A histidine, the only one in the target sequence, sits on a helix of the SpoVG protein from Sporolituus thermophilus DSM 23256. A nanobody was modelled against the patch formed by this helix and the adjoining loop and strands. Every structure and effect described here came from computation, not measurement.

Target: MMKITSVMFKKANRQQEKLPGVIAIANIEIENAIVIRDVLFGKYPDDSNKYFLRFPRRKSQIGFYLVAYCISKEIHEQVIAQVIEAWQRIDTNEFEQEGKTVVEIV

Starting nanobody: QVQLVESGGGLVQPGRSLRLSCAASGYTLEDYITAWYRQAPGKQRELVASIDYSDYIEYADSVKGRFTISRDNGKNTVYLQMNSLKPEDTAVYYCNVMGTDYWGQGTQVTVSS

Numbering runs sequentially along each chain. Initially, the binder's CDR1 and CDR2 met the target from Y69 to that histidine, H76, and CDR3 touched target L66 and Y69. CDR2 and the framework also reached target strand residues, including R57, K59 and F64. Each round made two replacements in the best design so far.

## Round 1: Y32R and E58D

Binder Y32, in CDR1, rested against target I71 and S72, while E58, in CDR2, formed a salt bridge with target R57 and touched F64. The binder bearing Y32R and E58D was predicted to stick less well than the starting design. D58 bridged both target R54 and R57, but R32 only grazed its neighbours, so lost aromatic packing may have outweighed the added charge pair.

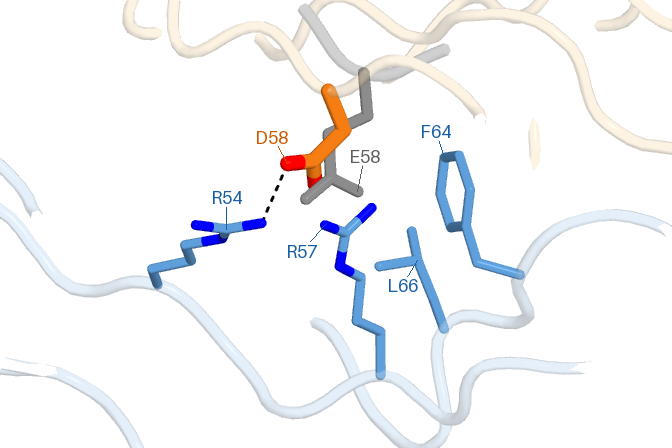
E58D near target R54, R57, F64 and L66, with the old side chain gray, the new one orange and target residues blue. In every panel, a dashed line is a polar contact in that particular model; the text goes by what most predictions agree on, which may be fewer bonds.

## Round 2: S54D and D101K

Neither binder S54 (CDR2) nor D101 (CDR3) touched the target steadily. Modelled in complex, the S54D/D101K variant seemed a stronger binder, and it became the best design so far. D54 brushed target K50, K73 and H76, K101 made no lasting contact, and binder D61 lost its salt bridge to target K59. An acid may suit those lysines, but the contacts hardly explain the gain.

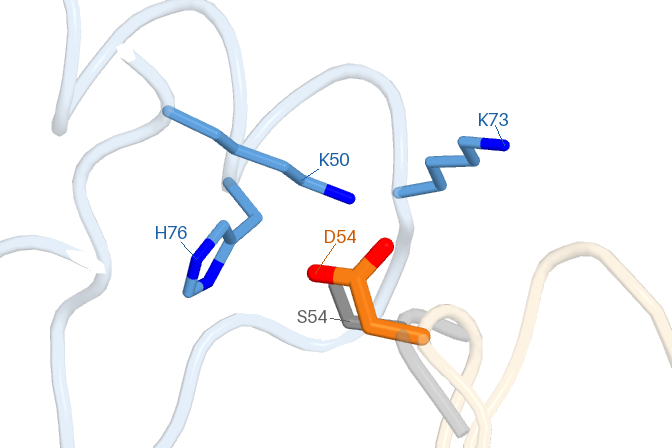
S54D beside target K50, K73 and H76.

## Round 3: D54Y and G99P

Binder D54 barely reached the target, and G99, in CDR3, made a backbone hydrogen bond to target Y69. D54Y with G99P presumably left binding about level, and the round 2 design was kept. Y54 lay against target K73, H76 and E77, hydrogen-bonding to the last. P99 traded its bond for packing on target Y69 and I71, so gains and losses may have cancelled.

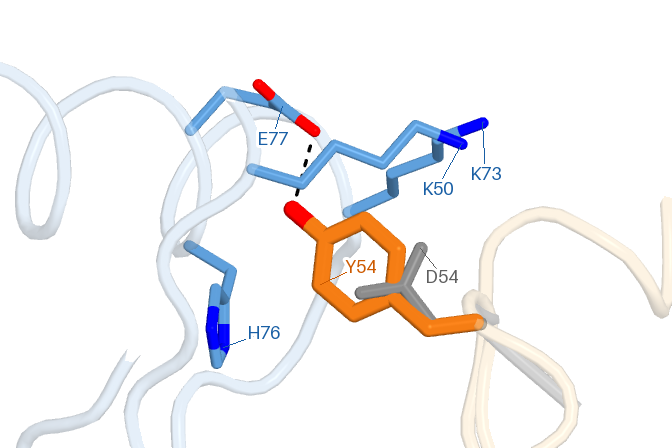
D54Y with target K50, K73, H76 and E77.

## Round 4: Y53L and Y56W

In CDR2, binder Y53 lay against target S72, K73 and H76, hydrogen-bonding to H76 and the C70 backbone, while Y56 leaned on target R54. The Y53L/Y56W variant's predicted grip was far looser than before, and no reliable pose emerged. Leucine lacks tyrosine's ring and hydroxyl, although the bulkier tryptophan could share the blame.

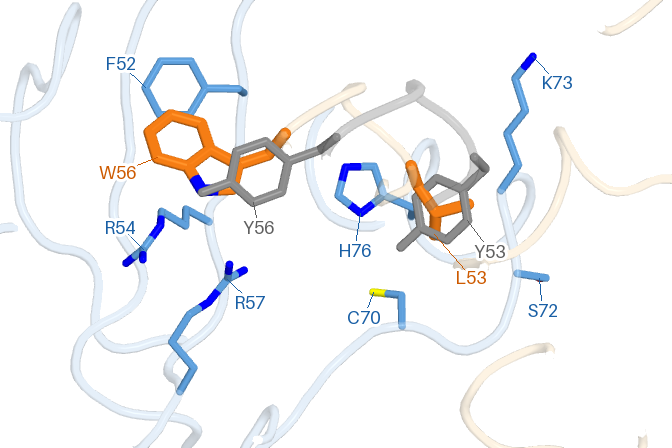
Y53L and Y56W near target R54, C70, S72, K73 and H76.

## Round 5: D31L and Y53F

Binder D31, in CDR1, made a backbone-to-backbone hydrogen bond with target K73, and Y53 bonded to target C70 and H76. Together, D31L and Y53F weakened the computed interaction. L31 kept the backbone bond and added packing on K73. F53 stayed against the helix but lost both hydrogen bonds, suggesting that the hydroxyl mattered.

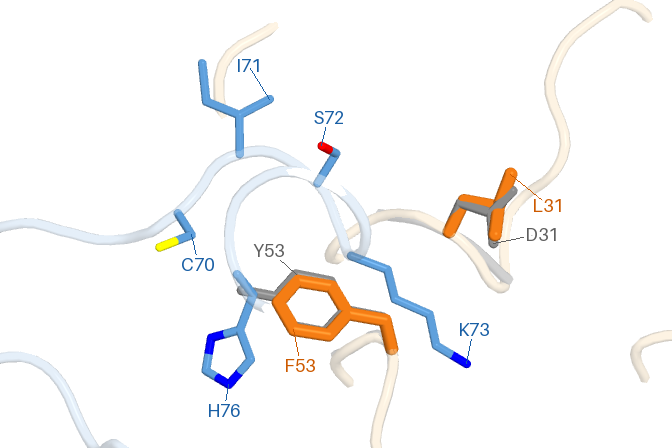
Y53F and D31L beside target C70, I71, S72, K73 and H76.

## Round 6: D31N and M98V

Binder D31 held target K73 through its backbone, and M98, in CDR3, rested on target L66 and Y69. The D31N/M98V variant performed better in the model and was carried forward. Both positions kept their contacts, binder D61 regained its bridge to target K59, and G99 lost its hydrogen bond. Which replacement helped was unclear.

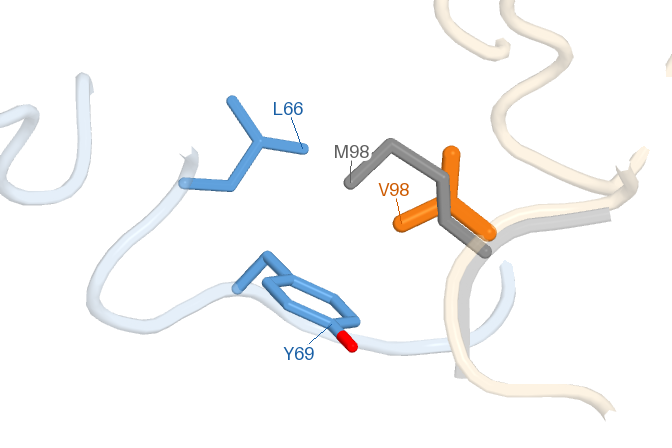
M98V against target L66 and Y69.

## Round 7: Y56E and V98T

Binder Y56 touched target R54, and V98 sat on target L66 and Y69. With Y56E and V98T, the binder was expected to stick far less well, and it could not be placed confidently. Threonine brings a hydroxyl to a hydrophobic patch, and glutamate offers arginine a charge but no ring; either could have hurt.

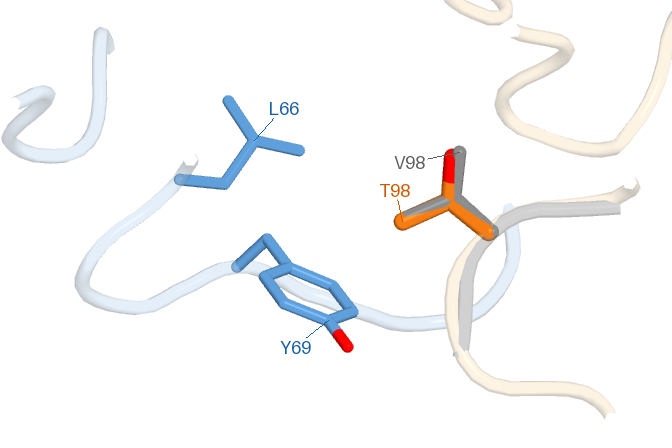
V98T near target L66 and Y69.

## Round 8: N31Y and Y32K

Binder N31 bonded to the target K73 backbone, and Y32 covered target I71 and S72. The modelled N31Y/Y32K variant seemed a much weaker binder, with no dependable pose. As in round 1, a positive side chain had replaced the ring at 32, possibly a poor match near target K73, though the bulk of Y31 may have contributed.

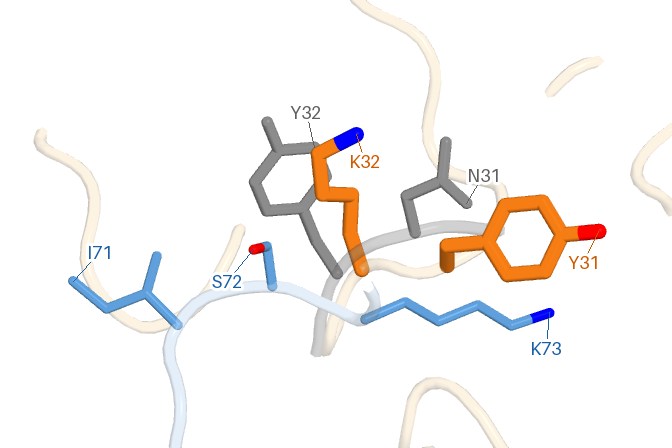
N31Y and Y32K, laid onto the earlier design's pose, with target I71, S72 and K73.

## Round 9: I33Y and G99I

Binder I33, in CDR1, pressed on target Y69, which G99 now only skimmed. I33Y with G99I presumably made binding far inferior, and the pose was uncertain. Two larger side chains may have crowded the same target tyrosine.

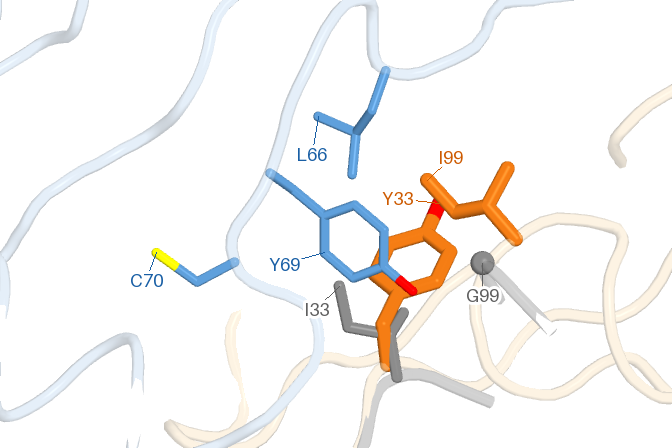
I33Y and G99I around target L66, Y69 and C70.

## Round 10: Y53S and D54N

Binder Y53 bridged target C70 and H76, while D54 lightly touched target Y44 and H76. The computed grip of the Y53S/D54N variant was much looser, and no trustworthy complex resulted. Serine's hydroxyl probably cannot reach as far as tyrosine's, and asparagine also removed a negative charge.

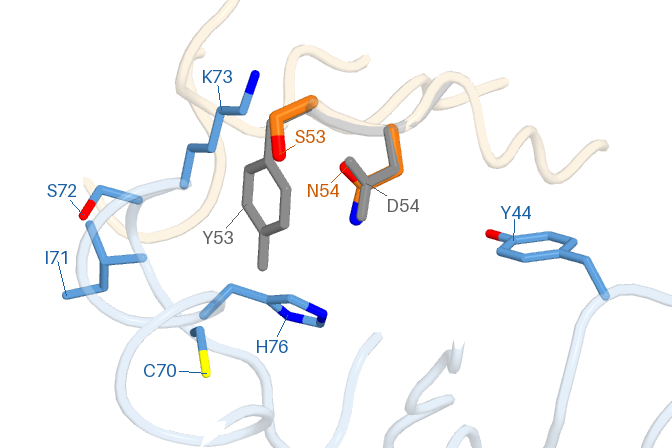
Y53S and D54N, overlaid on the earlier design's pose, with target Y44, C70, K73 and H76.

## Round 11: S50T and V98M

Binder S50, in CDR2, grazed target F64, and V98 lay on target L66 and Y69. S50T and V98M strengthened the predicted interaction, giving a new best design so far. T50 still only grazed F64, but the G99 backbone bond to Y69 returned alongside the original methionine. That bond may have helped, and M98V may not have driven the gain in round 6.

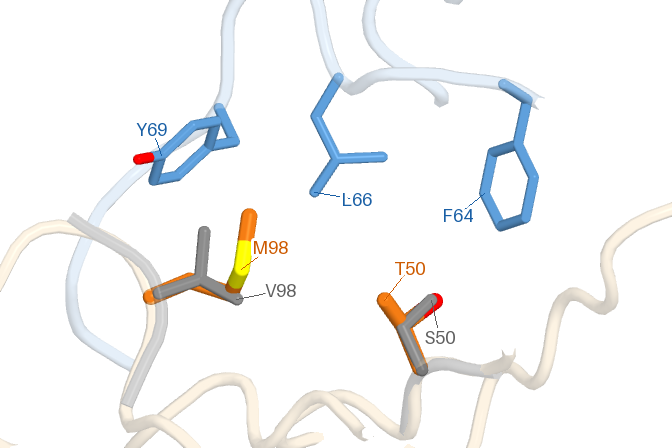
V98M and S50T with target F64, L66 and Y69.

## Round 12: D54E and G99D

Binder D54 skimmed target Y44, K50 and H76, and the G99 backbone bonded to target Y69. The D54E/G99D variant performed far worse in the prediction. D99 touched and hydrogen-bonded to Y69, and E54 pressed on H76, but binder Y53 lost its bond to that histidine. The longer acid may have disturbed this pairing.

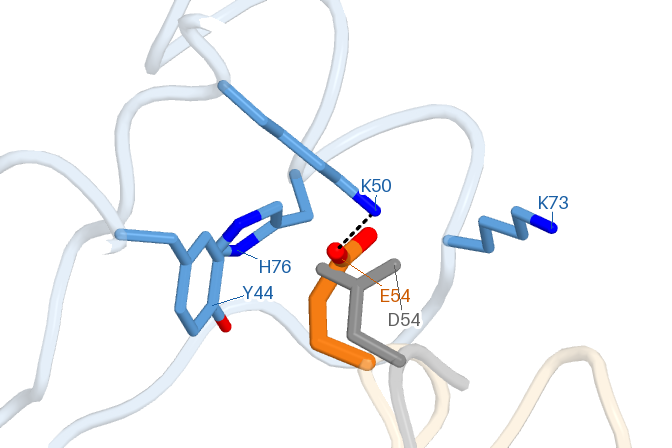
D54E near target Y44, K50, K73 and H76.

## Round 13: Y53S and M98F

Binder Y53 lay along the target helix, and M98 covered target L66 and Y69. The binder carrying Y53S and M98F was predicted to stick much less well, and its position was unresolved. Losing the tyrosine was again a plausible cause, though rigid phenylalanine might also fit poorly at 98.

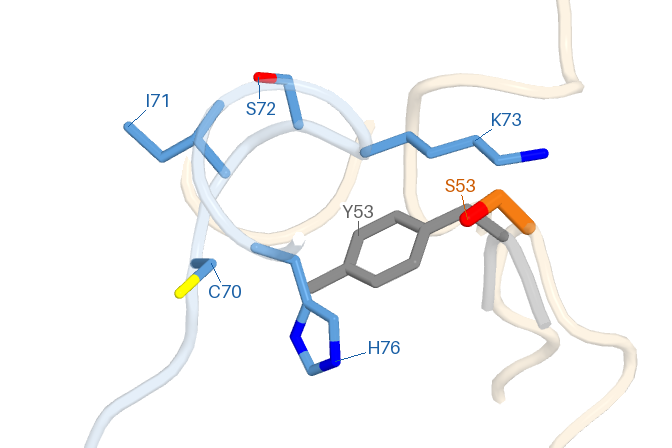
Y53S, placed on the earlier design's pose, beside target C70, S72, K73 and H76.

## Round 14: Y53I and Y59I

Binder Y53 bonded to target C70 and H76, while Y59, in CDR2, scarcely met target F64. In the model, the Y53I/Y59I variant looked a far weaker binder. I59 remained peripheral, and I53 touched target K73 and H76 without hydrogen bonds. Binder D54 gained bonds to target Y44 and R54, which apparently did not compensate.

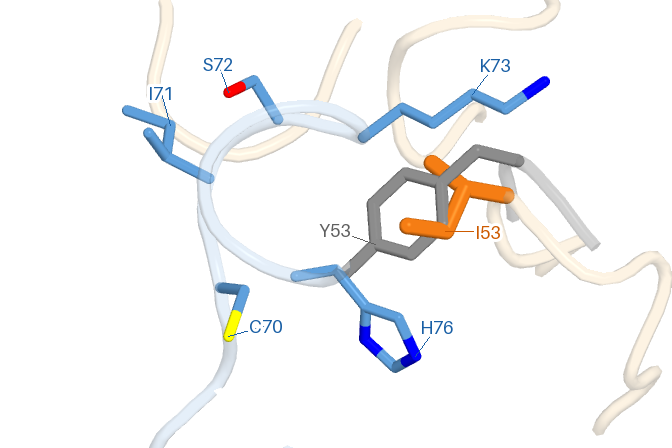
Y53I with target C70, S72, K73 and H76.

## Round 15: Y32K and Y53H

Binder Y32 and Y53 together covered target I71 through K73, with Y53 also reaching H76. Y32K with Y53H presumably left binding much poorer, and no convincing pose was found. Histidine is aromatic and polar but perhaps too short here, and Y32K had also featured in the loss in round 8.

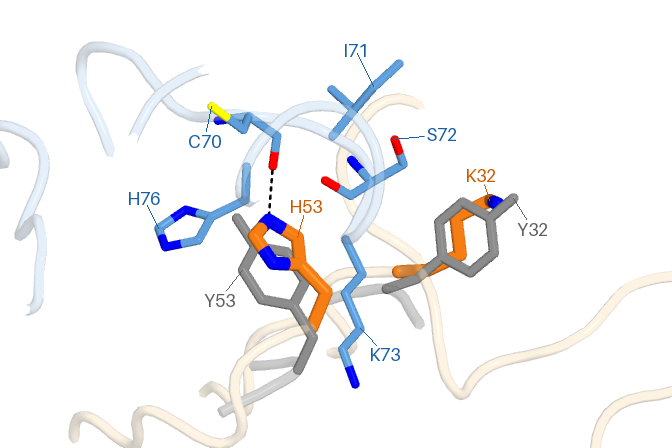
Y53H and Y32K near target I71, S72, K73 and H76.

## Round 16: Y53L and Y56K

Binder Y53 met target C70 and the helix, and Y56 rested on target R54. With Y53L and Y56K, the expected grip was far looser and the pose doubtful. Both rings were gone, and lysine may have been repelled by the arginine.

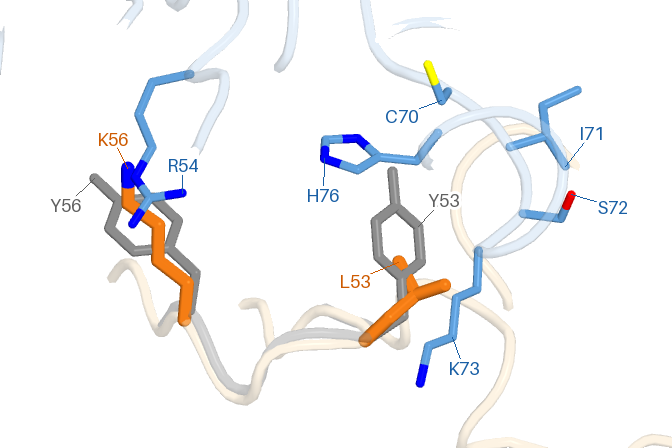
Y53L and Y56K, superimposed on the earlier design's pose, with target R54, C70, K73 and H76.

## What the target wants

The round 11 design was the overall best. It carried D31N, S50T, S54D and D101K, and was predicted to bind far better than the start, with a confidently modelled interface.

Final nanobody: QVQLVESGGGLVQPGRSLRLSCAASGYTLENYITAWYRQAPGKQRELVATIDYDDYIEYADSVKGRFTISRDNGKNTVYLQMNSLKPEDTAVYYCNVMGTKYWGQGTQVTVSS

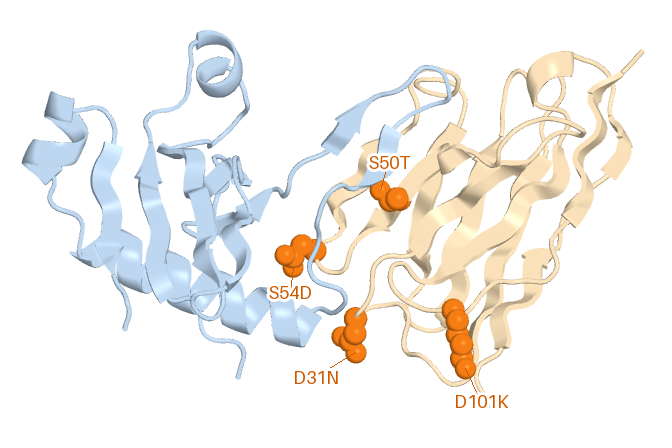
The final complex, with the target pale blue, the binder pale orange and side chains that differ from the start as orange spheres.

No replacement was tested alone, so individual preferences remain inferences. The predictions most consistently favor tyrosine at binder position 53, with its ring against the helix and hydrogen bonds to target H76 and the C70 backbone. They also favor tyrosines at 32, over target I71 and S72, and at 56, against target R54.

Around target L66 and Y69, the preferred binder residues are aliphatic: isoleucine at 33 and methionine or valine at 98, with glycine at 99 offering a backbone bond. Asparagine at 31 preserves the backbone bond to target K73. Binder E58 and D61 pair with target R57 and K59, while framework L47 and A60 cover target F64.

The predictions argue against replacing the three tyrosines, putting a positive charge at 32, or crowding target Y69. Extra contacts elsewhere did not appear to make up for losing the hydrogen bonds of binder Y53.